The target is a four helix bundle protein from Marinifilaceae: MASKREFKKDVNFLTNEILMRGMIYLEFFGSKNSDSVYQIMSDAAIARNNYISRINSKLSDKTAKEVKSHFKSIYDDLYKSTHDLLDRVDDLDMAV

The starting nanobody, numbered sequentially along its chain, is: EVQLVESGGGLVQPGGSLRLSCAASGFTIDLVTSIGWVRRAPGKGEELVARIFPFNGDTSYADSVKGRFTISADISKNTAYLQMNSLRVEDTAVYYCAKLRHTSGMDTIDALYWGQGTLVTVSS

Co-folded model of the target and the binder:
Amino acid sequence: MASKREFKKDVNFLTNEILMRGMIYLEFFGSKNSDSVYQIMSDAAIARNNYISRINSKLSDKTAKEVKSHFKSIYDDLYKSTHDLLDRVDDLDMAV
Amino acid sequence: EVQLVESGGGLVQPGGSLRLSCAASGFTIDLVTSIGWVRRAPGKGEELVARIFPFNGDTSYADSVKGRFTISADISKNTAYLQMNSLRVEDTAVYYCAKLRHTSGMDTIDALYWGQGTLVTVSS
């Protein structure tokens, strides 16, 4: 597991990749599917804020095992939501 | 236009090695692009042999190829690779490069774009 600083950097990188794809889509296609694009971008931002908050949470009374489990769950959630959101962006390109 | 063009197939003896290449155009292979290699042997179904999500080097392999095959991506060349070592007769197949849905699992192939394939023949 990377340091807290490195983990936050990964969270922000993956979020920005999703946001950038949404912004590019809006630039090329205007109002086409724009509600869906805004929803994808909002979901990405909400998830990012959730992950940052959980990374920053205080674990002062937790065992080493509990600390590891805490960060693993954040990583697993980040990975799953990133894949789901990237697929939702890709699905916009497949729409007619 | 999206294209995936495979190359590097050929005839090789058992125990040999080949490196397949997959050049993409019409989209970018970047750190958050899922790419895989699918093979189809005559009379058999499709098997996803390897997949990669380059961000953290997240790779998965079919049990049949673990330890022998390595998938990689070179973002600067917009190209993915499959290094195949210790080849066996049962590895004989047409190998396809594919852009995968990010949630595609090893047991369910869910591809957005496919290449035309490159033939690998492993024979004495």

All structures and outcomes described here are computed predictions, plausible but untested by experiment.

The first variant gives the nanobody arginine in place of Thr103 and valine in place of Ile109, both in CDR3, and the calculation rates it about level with the start. Arg103 keeps the backbone hydrogen bond to target Asp87 and forms salt bridges with Asp87 and Asp91. However, threonine's contact with target His83 goes, and binder Arg101 no longer rests against Asp87, so gains and losses may cancel. Neither residue at position 109 steadily touches the target. The starting design remains the current lead.

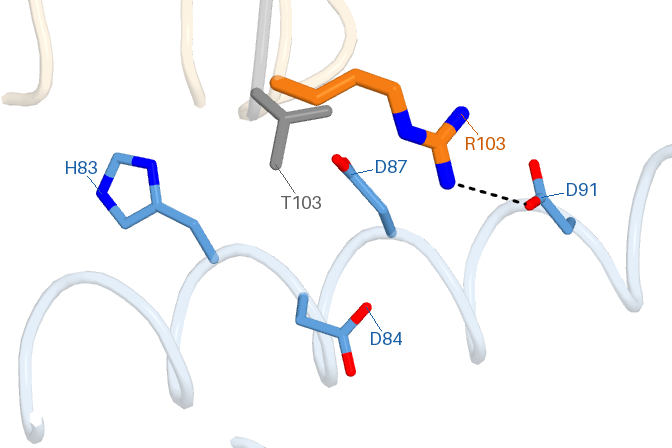
Arginine (orange) in place of Thr103 (gray), with target His83, Asp84, Asp87 and Asp91 in blue. Here and below, any dashes link polar atoms that lie close in one sampled model; the description keeps to bonds found in a majority of the models.

Valine in place of Leu31 in CDR1, together with tyrosine in place of Phe55 in CDR2, is disfavored. Val31 still meets target Phe13, while Tyr55 keeps the ring's contacts with target Asp10, Phe13 and Leu14 and adds a hydrogen bond to Asp10. Elsewhere, binder Leu112 loses touch with target Met94. The smaller valine may cover Phe13 less well, but this variant cannot separate the two swaps.

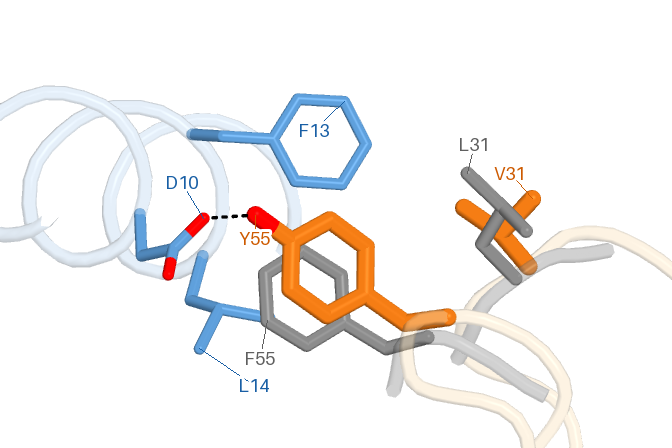
Tyrosine in place of Phe55 and valine in place of Leu31, beside target Asp10, Phe13 and Leu14.

With leucine in place of Asn56 in CDR2 and lysine in place of His102 in CDR3, the design is strongly disfavored. Leucine cannot make asparagine's hydrogen bond to target Tyr75 and only grazes the surface. Lys102 stays against target His83 and Leu86 and gains a salt bridge to Asp90, but gives up histidine's packing and side-chain hydrogen bond with Asp87. Either loss could account for the result.

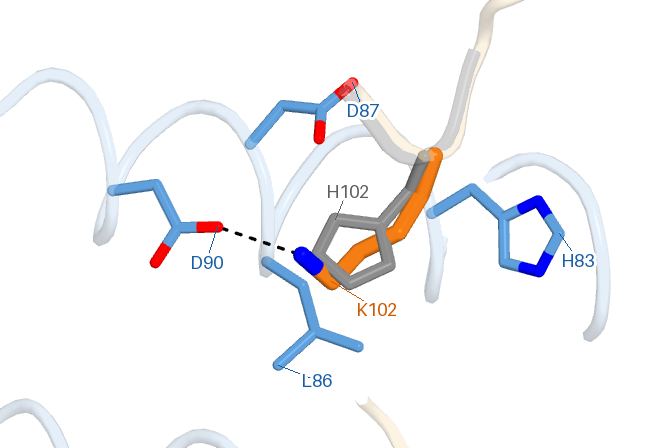
Lysine in place of His102, among target His83, Leu86, Asp87 and Asp90.

Isoleucine in place of Val32, in CDR1, is disfavored by the calculation. Valine sits against target Glu17 and Leu86, and isoleucine keeps both contacts while also reaching Arg21. The extra methylene group may crowd a site that valine already fills, next to the salt bridge between that target arginine and binder Asp30.

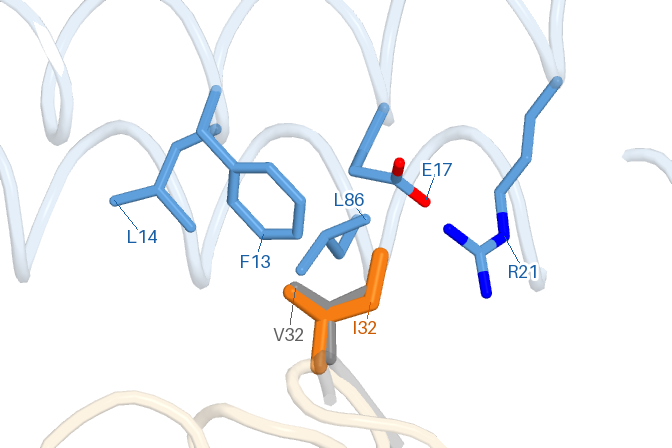
Isoleucine in place of Val32, with target Glu17, Arg21 and Leu86.

Lysine in place of Asp30, also in CDR1, is heavily disfavored. The aspartate pairs with target Arg21 but lies close to the like charge of Glu17, so a positive residue might seem to suit the site too. With lysine, however, the model finds no reliable placement for the nanobody. The reversal probably turns a useful attraction to Arg21 into repulsion.

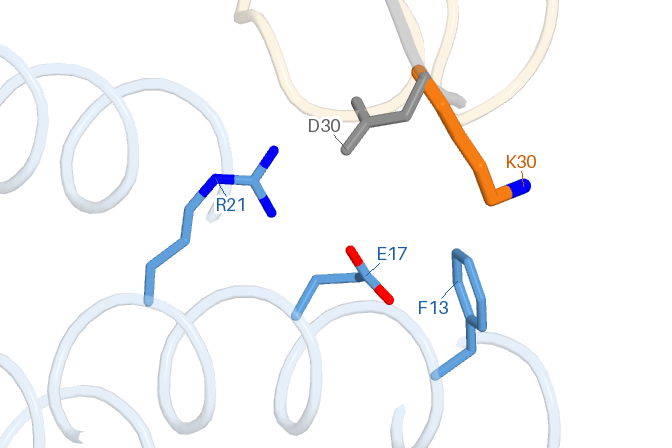
Lysine in place of Asp30, overlaid on the earlier design's pose near target Phe13, Glu17 and Arg21.

The next variant has methionine in place of Phe53 in CDR2, and the calculation disfavors it. The phenyl ring spans target Tyr79, His83 and Leu86, whereas methionine retains only His83. Binder Asn56 gains a hydrogen bond to target Asp10, but binder Lys99 loses its salt bridge to target Asp90. A flexible chain seems a poor substitute for a broad, flat ring across these helical turns.

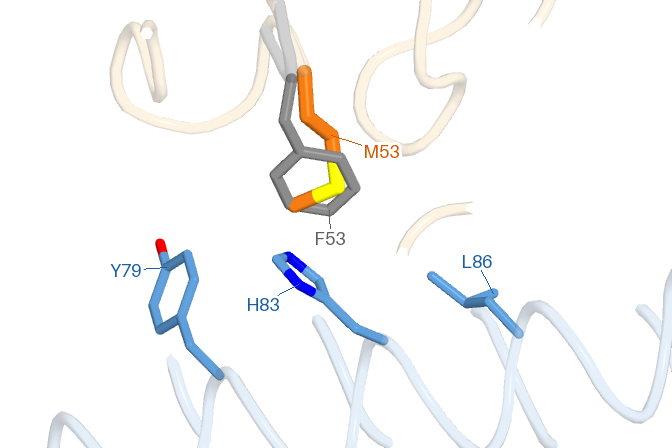
Methionine in place of Phe53, facing target Tyr79, His83 and Leu86.

Proline in place of Arg101, in CDR3, is strongly disfavored. Arginine lies against target Asp87 and forms a salt bridge with Asp91, while the proline variant yields no trustworthy model of the complex. Proline removes the positive charge and also restricts the backbone, which may disturb the neighboring CDR3 residues that engage Asp87.

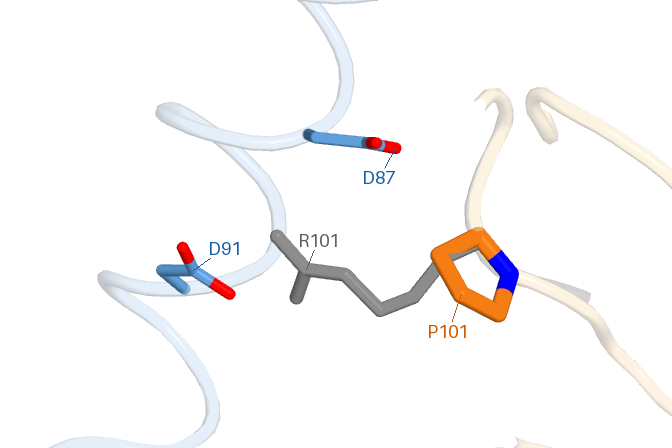
Proline in place of Arg101, superimposed on the earlier design's pose beside target Asp87 and Asp91.

Tyrosine in place of Leu31, combined with arginine in place of Thr103, is favored by the calculation. Tyr31 takes over leucine's contact with target Phe13, plausibly gaining from the meeting of two aromatic rings. Arg103 leaves target His83, keeps the backbone hydrogen bond to Asp87, lies along that residue and pairs with Asp91. Binder Arg101 loses its packing against target Asp87, as does binder Leu112 against target Met94. Arg103 brought no net gain alongside Val109, which hints at a role for Tyr31, but neither swap is tested alone. Both are carried forward in what is now the current lead.

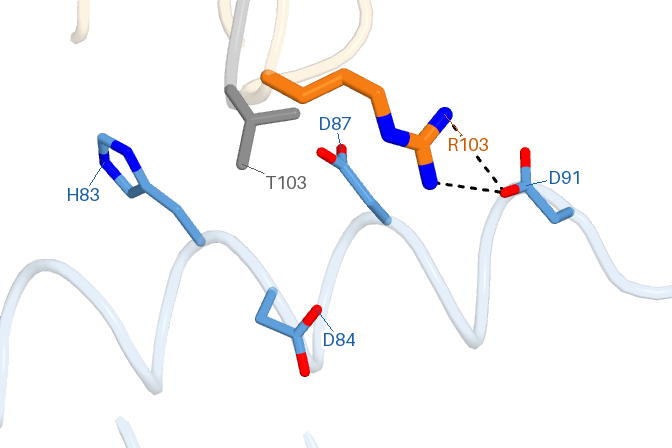
Arginine in place of Thr103, shown with target His83, Asp84, Asp87 and Asp91.

Asparagine in place of Leu112, in CDR3, is neither favored nor disfavored. Leucine rests on target Asp90, which asparagine hardly reaches. A hydrocarbon side chain against a charged residue probably contributes little to begin with. The current lead keeps its leucine.

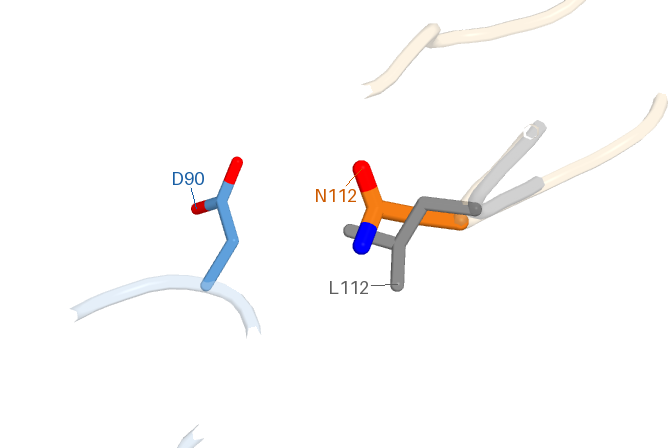
Asparagine in place of Leu112, next to target Asp90.

A variant with asparagine in place of Asp30 and arginine in place of Val32 is disfavored by a wide margin. The model cannot settle on a bound arrangement, so only the old contacts offer clues. Asparagine removes the charge that pairs with target Arg21, and arginine puts a long, positive side chain where compact valine meets target Glu17 and Leu86. Either swap may be responsible, or both.

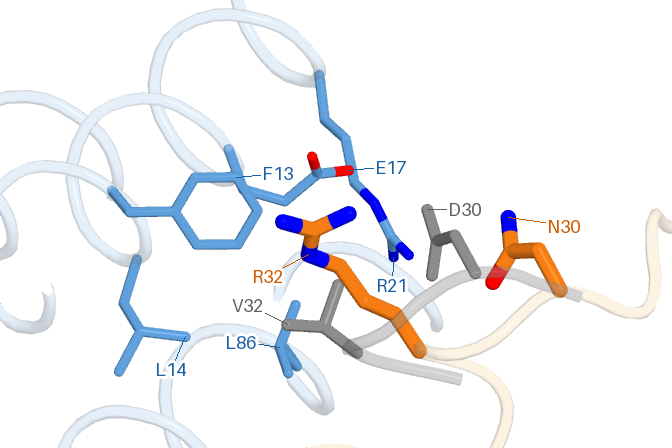
Arginine in place of Val32 and asparagine in place of Asp30, with target Glu17, Arg21 and Leu86.

Isoleucine in place of Phe53 is disfavored. It only brushes target Tyr79 and His83 and no longer reaches Leu86, all of which the ring covers. Taken with the methionine variant, this suggests that hydrophobicity alone is insufficient here, and that the reach and flat shape of phenylalanine matter.

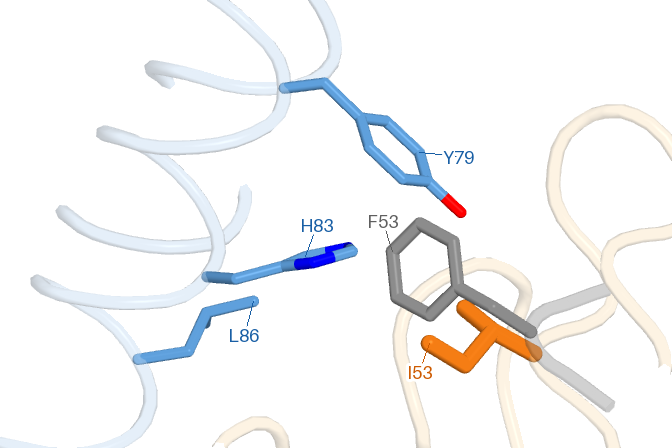
Isoleucine in place of Phe53, opposite target Tyr79, His83 and Leu86.

Putting asparagine in place of Phe55 and valine in place of His102 gives a strongly disfavored variant. No dependable complex emerges. The first swap takes away the ring that covers target Asp10, Phe13 and Leu14, and the second removes the one that fits against target His83 and Leu86 and hydrogen-bonds to Asp87. With two patches altered at once, the share of each is unknown.

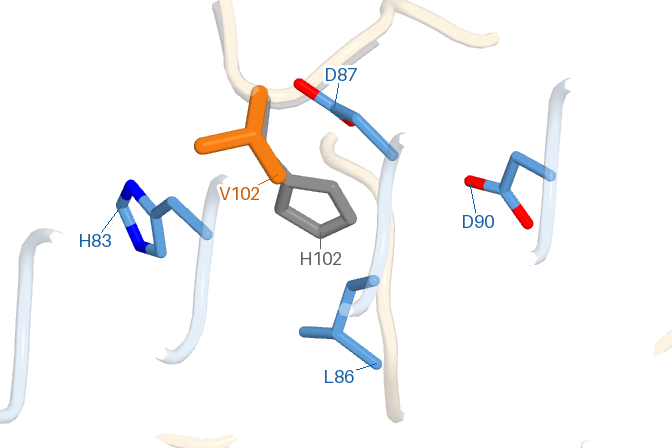
Valine in place of His102, laid onto the earlier design's pose with target His83, Leu86, Asp87 and Asp90.

Alanine in place of Phe55 and threonine in place of Asp58, both in CDR2, are together disfavored. Alanine makes only glancing contact with target Leu14 and Tyr79, losing the ring's packing against Asp10 and Phe13. Thr58 has no lasting contact, whereas aspartate touches and hydrogen-bonds to target Tyr79. Binder Asn56 now leans on Tyr79, apparently too little to compensate.

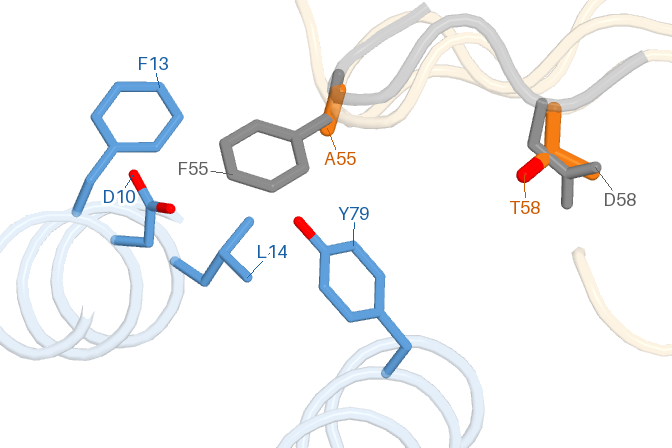
Alanine in place of Phe55 and threonine in place of Asp58, near target Asp10, Phe13, Leu14 and Tyr79.

Tyrosine in place of Phe55, this time as a single swap, is favored. The ring keeps its contacts with target Asp10, Phe13 and Leu14 and extends to Tyr79, and the side chain gains a hydrogen bond to Asp10. Binder Asn56 also settles against target Tyr79. Tyrosine seems to suit a hydrophobic patch with an acidic edge. The same hydrogen bond appeared in the disfavored variant containing Val31, so that result may reflect the valine or the different background. Tyr55 joins Tyr31 and Arg103 in the current lead.

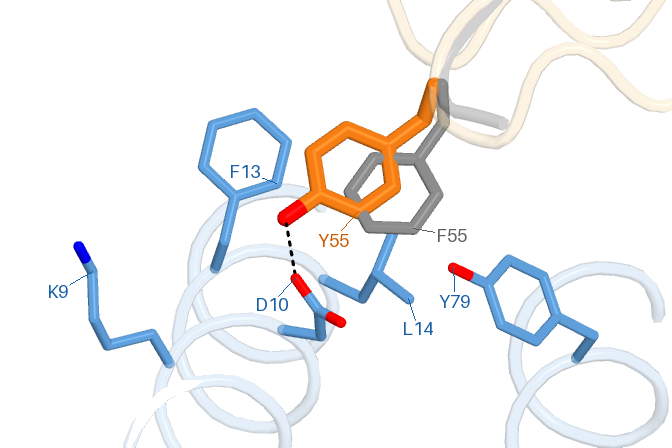
Tyrosine in place of Phe55, with target Asp10, Phe13, Leu14 and Tyr79.

With proline in place of Asn56, the calculation strongly disfavors the design. Asparagine hydrogen-bonds to target Tyr75 and rests on Tyr79, but proline merely skims Tyr75. Neighboring binder Tyr55 also loses contact with Tyr79, although binder Asp58 gains a hydrogen bond to it. As in the leucine variant, the missing bond to Tyr75 is a likely cost, and proline may also distort the loop.

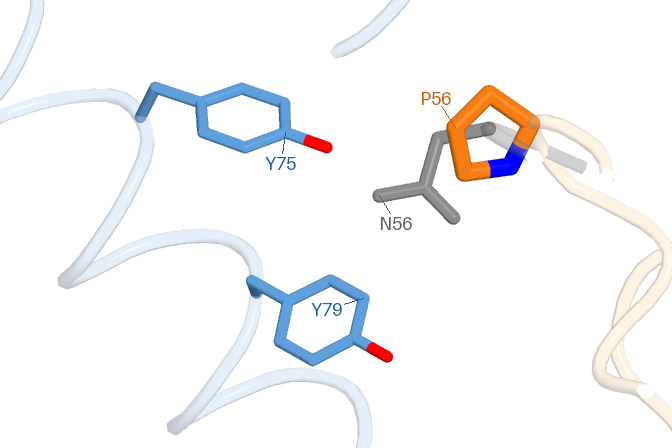
Proline in place of Asn56, beside target Tyr75 and Tyr79.

Arginine in place of His102, paired with asparagine in place of Arg103, is heavily disfavored. Arg102 keeps histidine's packing partners and forms salt bridges with target Asp87 and Asp90. Asn103 hydrogen-bonds to target His83 and Asp84 but loses the salt bridge that Arg103 makes, in the current lead, with Asp87. Farther away, binder Tyr31, Phe53 and Tyr55 lose contact with target Phe13, Leu86 and Tyr79, respectively, while binder Asp58 engages Tyr79. The new polar contacts may come at the expense of aromatic packing.

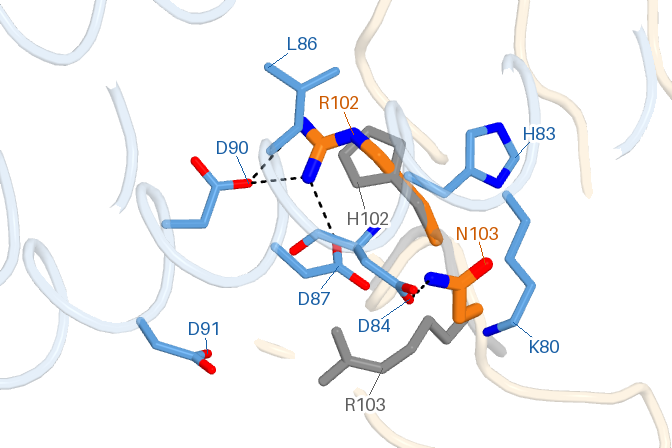
Arginine in place of His102 and asparagine in place of Arg103, among target His83, Asp84, Leu86, Asp87 and Asp90.

Lysine in place of Arg103 is strongly disfavored, although it preserves the charge. The backbone hydrogen bond to target Asp87 survives, but the packing and salt bridge with that residue do not. Elsewhere, binder Thr33 gains a hydrogen bond to target Arg21. Arginine's flat guanidinium group probably meets the carboxylate in a geometry that lysine does not reproduce.

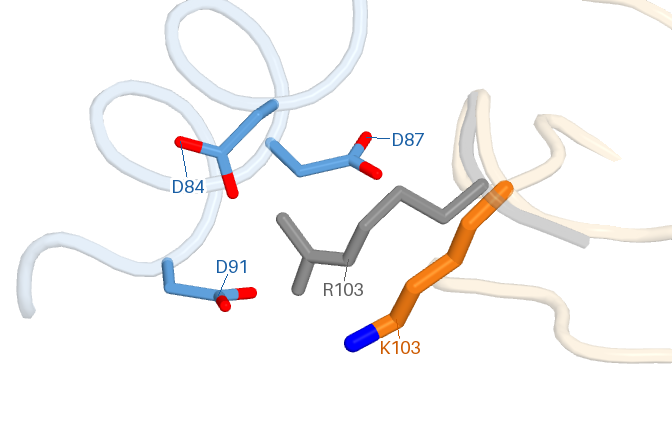
Lysine in place of Arg103, near target Asp84, Asp87 and Asp91.

On its own, arginine in place of His102 is disfavored by a wide margin. It again lies against target His83, Leu86 and Asp87 and bridges to Asp87 and Asp90, but it also approaches the positive charge of target Arg21. Binder Phe53 loses target Leu86, while binder Asp58 and Tyr113 gain contacts with target Tyr79 and Met94, respectively. The site appears to prefer histidine's compact ring to a long cation, even one that adds salt bridges.

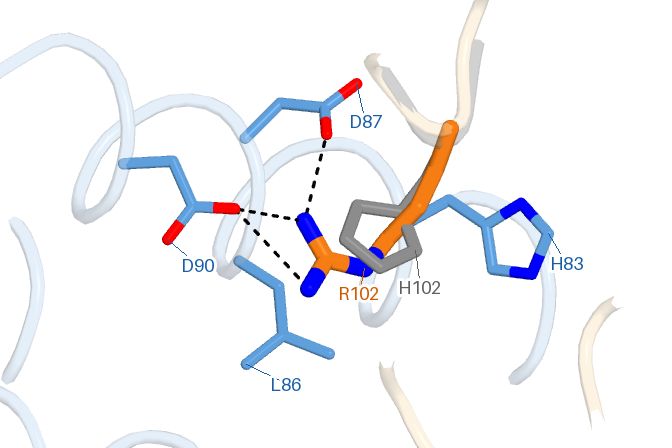
Arginine in place of His102, with target His83, Leu86, Asp87 and Asp90.

Asparagine in place of Asp30, together with tyrosine in place of Leu112, is disfavored. Asn30 loses the salt bridge to target Arg21 and scarcely meets Glu17. Tyr112 keeps leucine's contact with target Asp90, reaches Met94, and hydrogen-bonds to Asp91 and the backbone of Asp87. Binder Tyr113 also meets Met94. The lost salt bridge may outweigh these gains, in keeping with the other swaps at position 30, though Tyr112 is not tested alone.

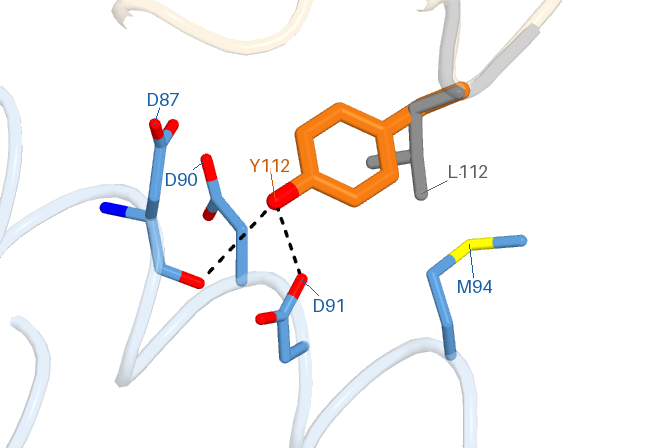
Tyrosine in place of Leu112, alongside target Asp87, Asp90, Asp91 and Met94.

The best design overall carries Tyr31, Tyr55 and Arg103, is favored over the start and has a confidently predicted interface: EVQLVESGGGLVQPGGSLRLSCAASGFTIDYVTSIGWVRRAPGKGEELVARIFPYNGDTSYADSVKGRFTISADISKNTAYLQMNSLRVEDTAVYYCAKLRHRSGMDTIDALYWGQGTLVTVSS

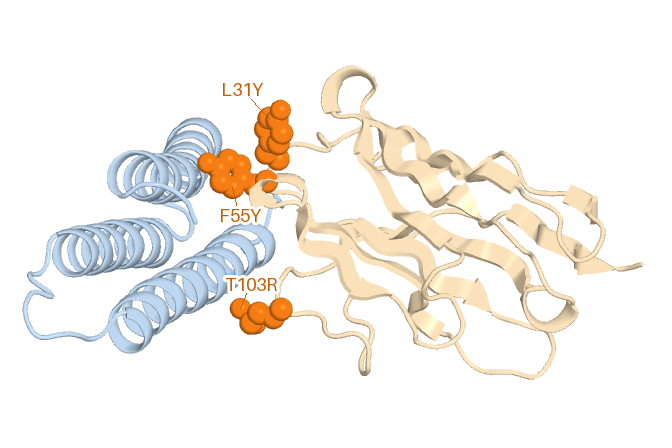
The final complex, with the target in pale blue, the nanobody in pale orange and the side chains that differ from the start as orange spheres.

Against this target, the predictions favor a binder that lays aromatic rings on the exposed hydrophobic parts of the helices and matches the charges beside them. Binder Tyr31 meets target Phe13, binder Phe53 spans target Tyr79, His83 and Leu86, and binder Tyr55 covers target Phe13 and Leu14 while hydrogen-bonding to Asp10. Compact residues are preferred nearby: valine at position 32, asparagine at 56 for its bond to target Tyr75, and histidine at 102 for its fit against target His83, Leu86 and Asp87.

The favored charge pattern sets binder Asp30 opposite target Arg21, and binder Lys99, Arg101 and Arg103 along the target's acidic stretch of Asp87, Asp90 and Asp91. Position 112 seems less demanding, since it tolerates asparagine. The predictions argue against proline at 56 or 101, nonaromatic residues at 53 or 55, extra bulk at 32, loss of the negative charge at 30, long cations at 102 and lysine at 103. Added hydrogen bonds and salt bridges are often insufficient for a variant to be favored when they come at the cost of existing contacts.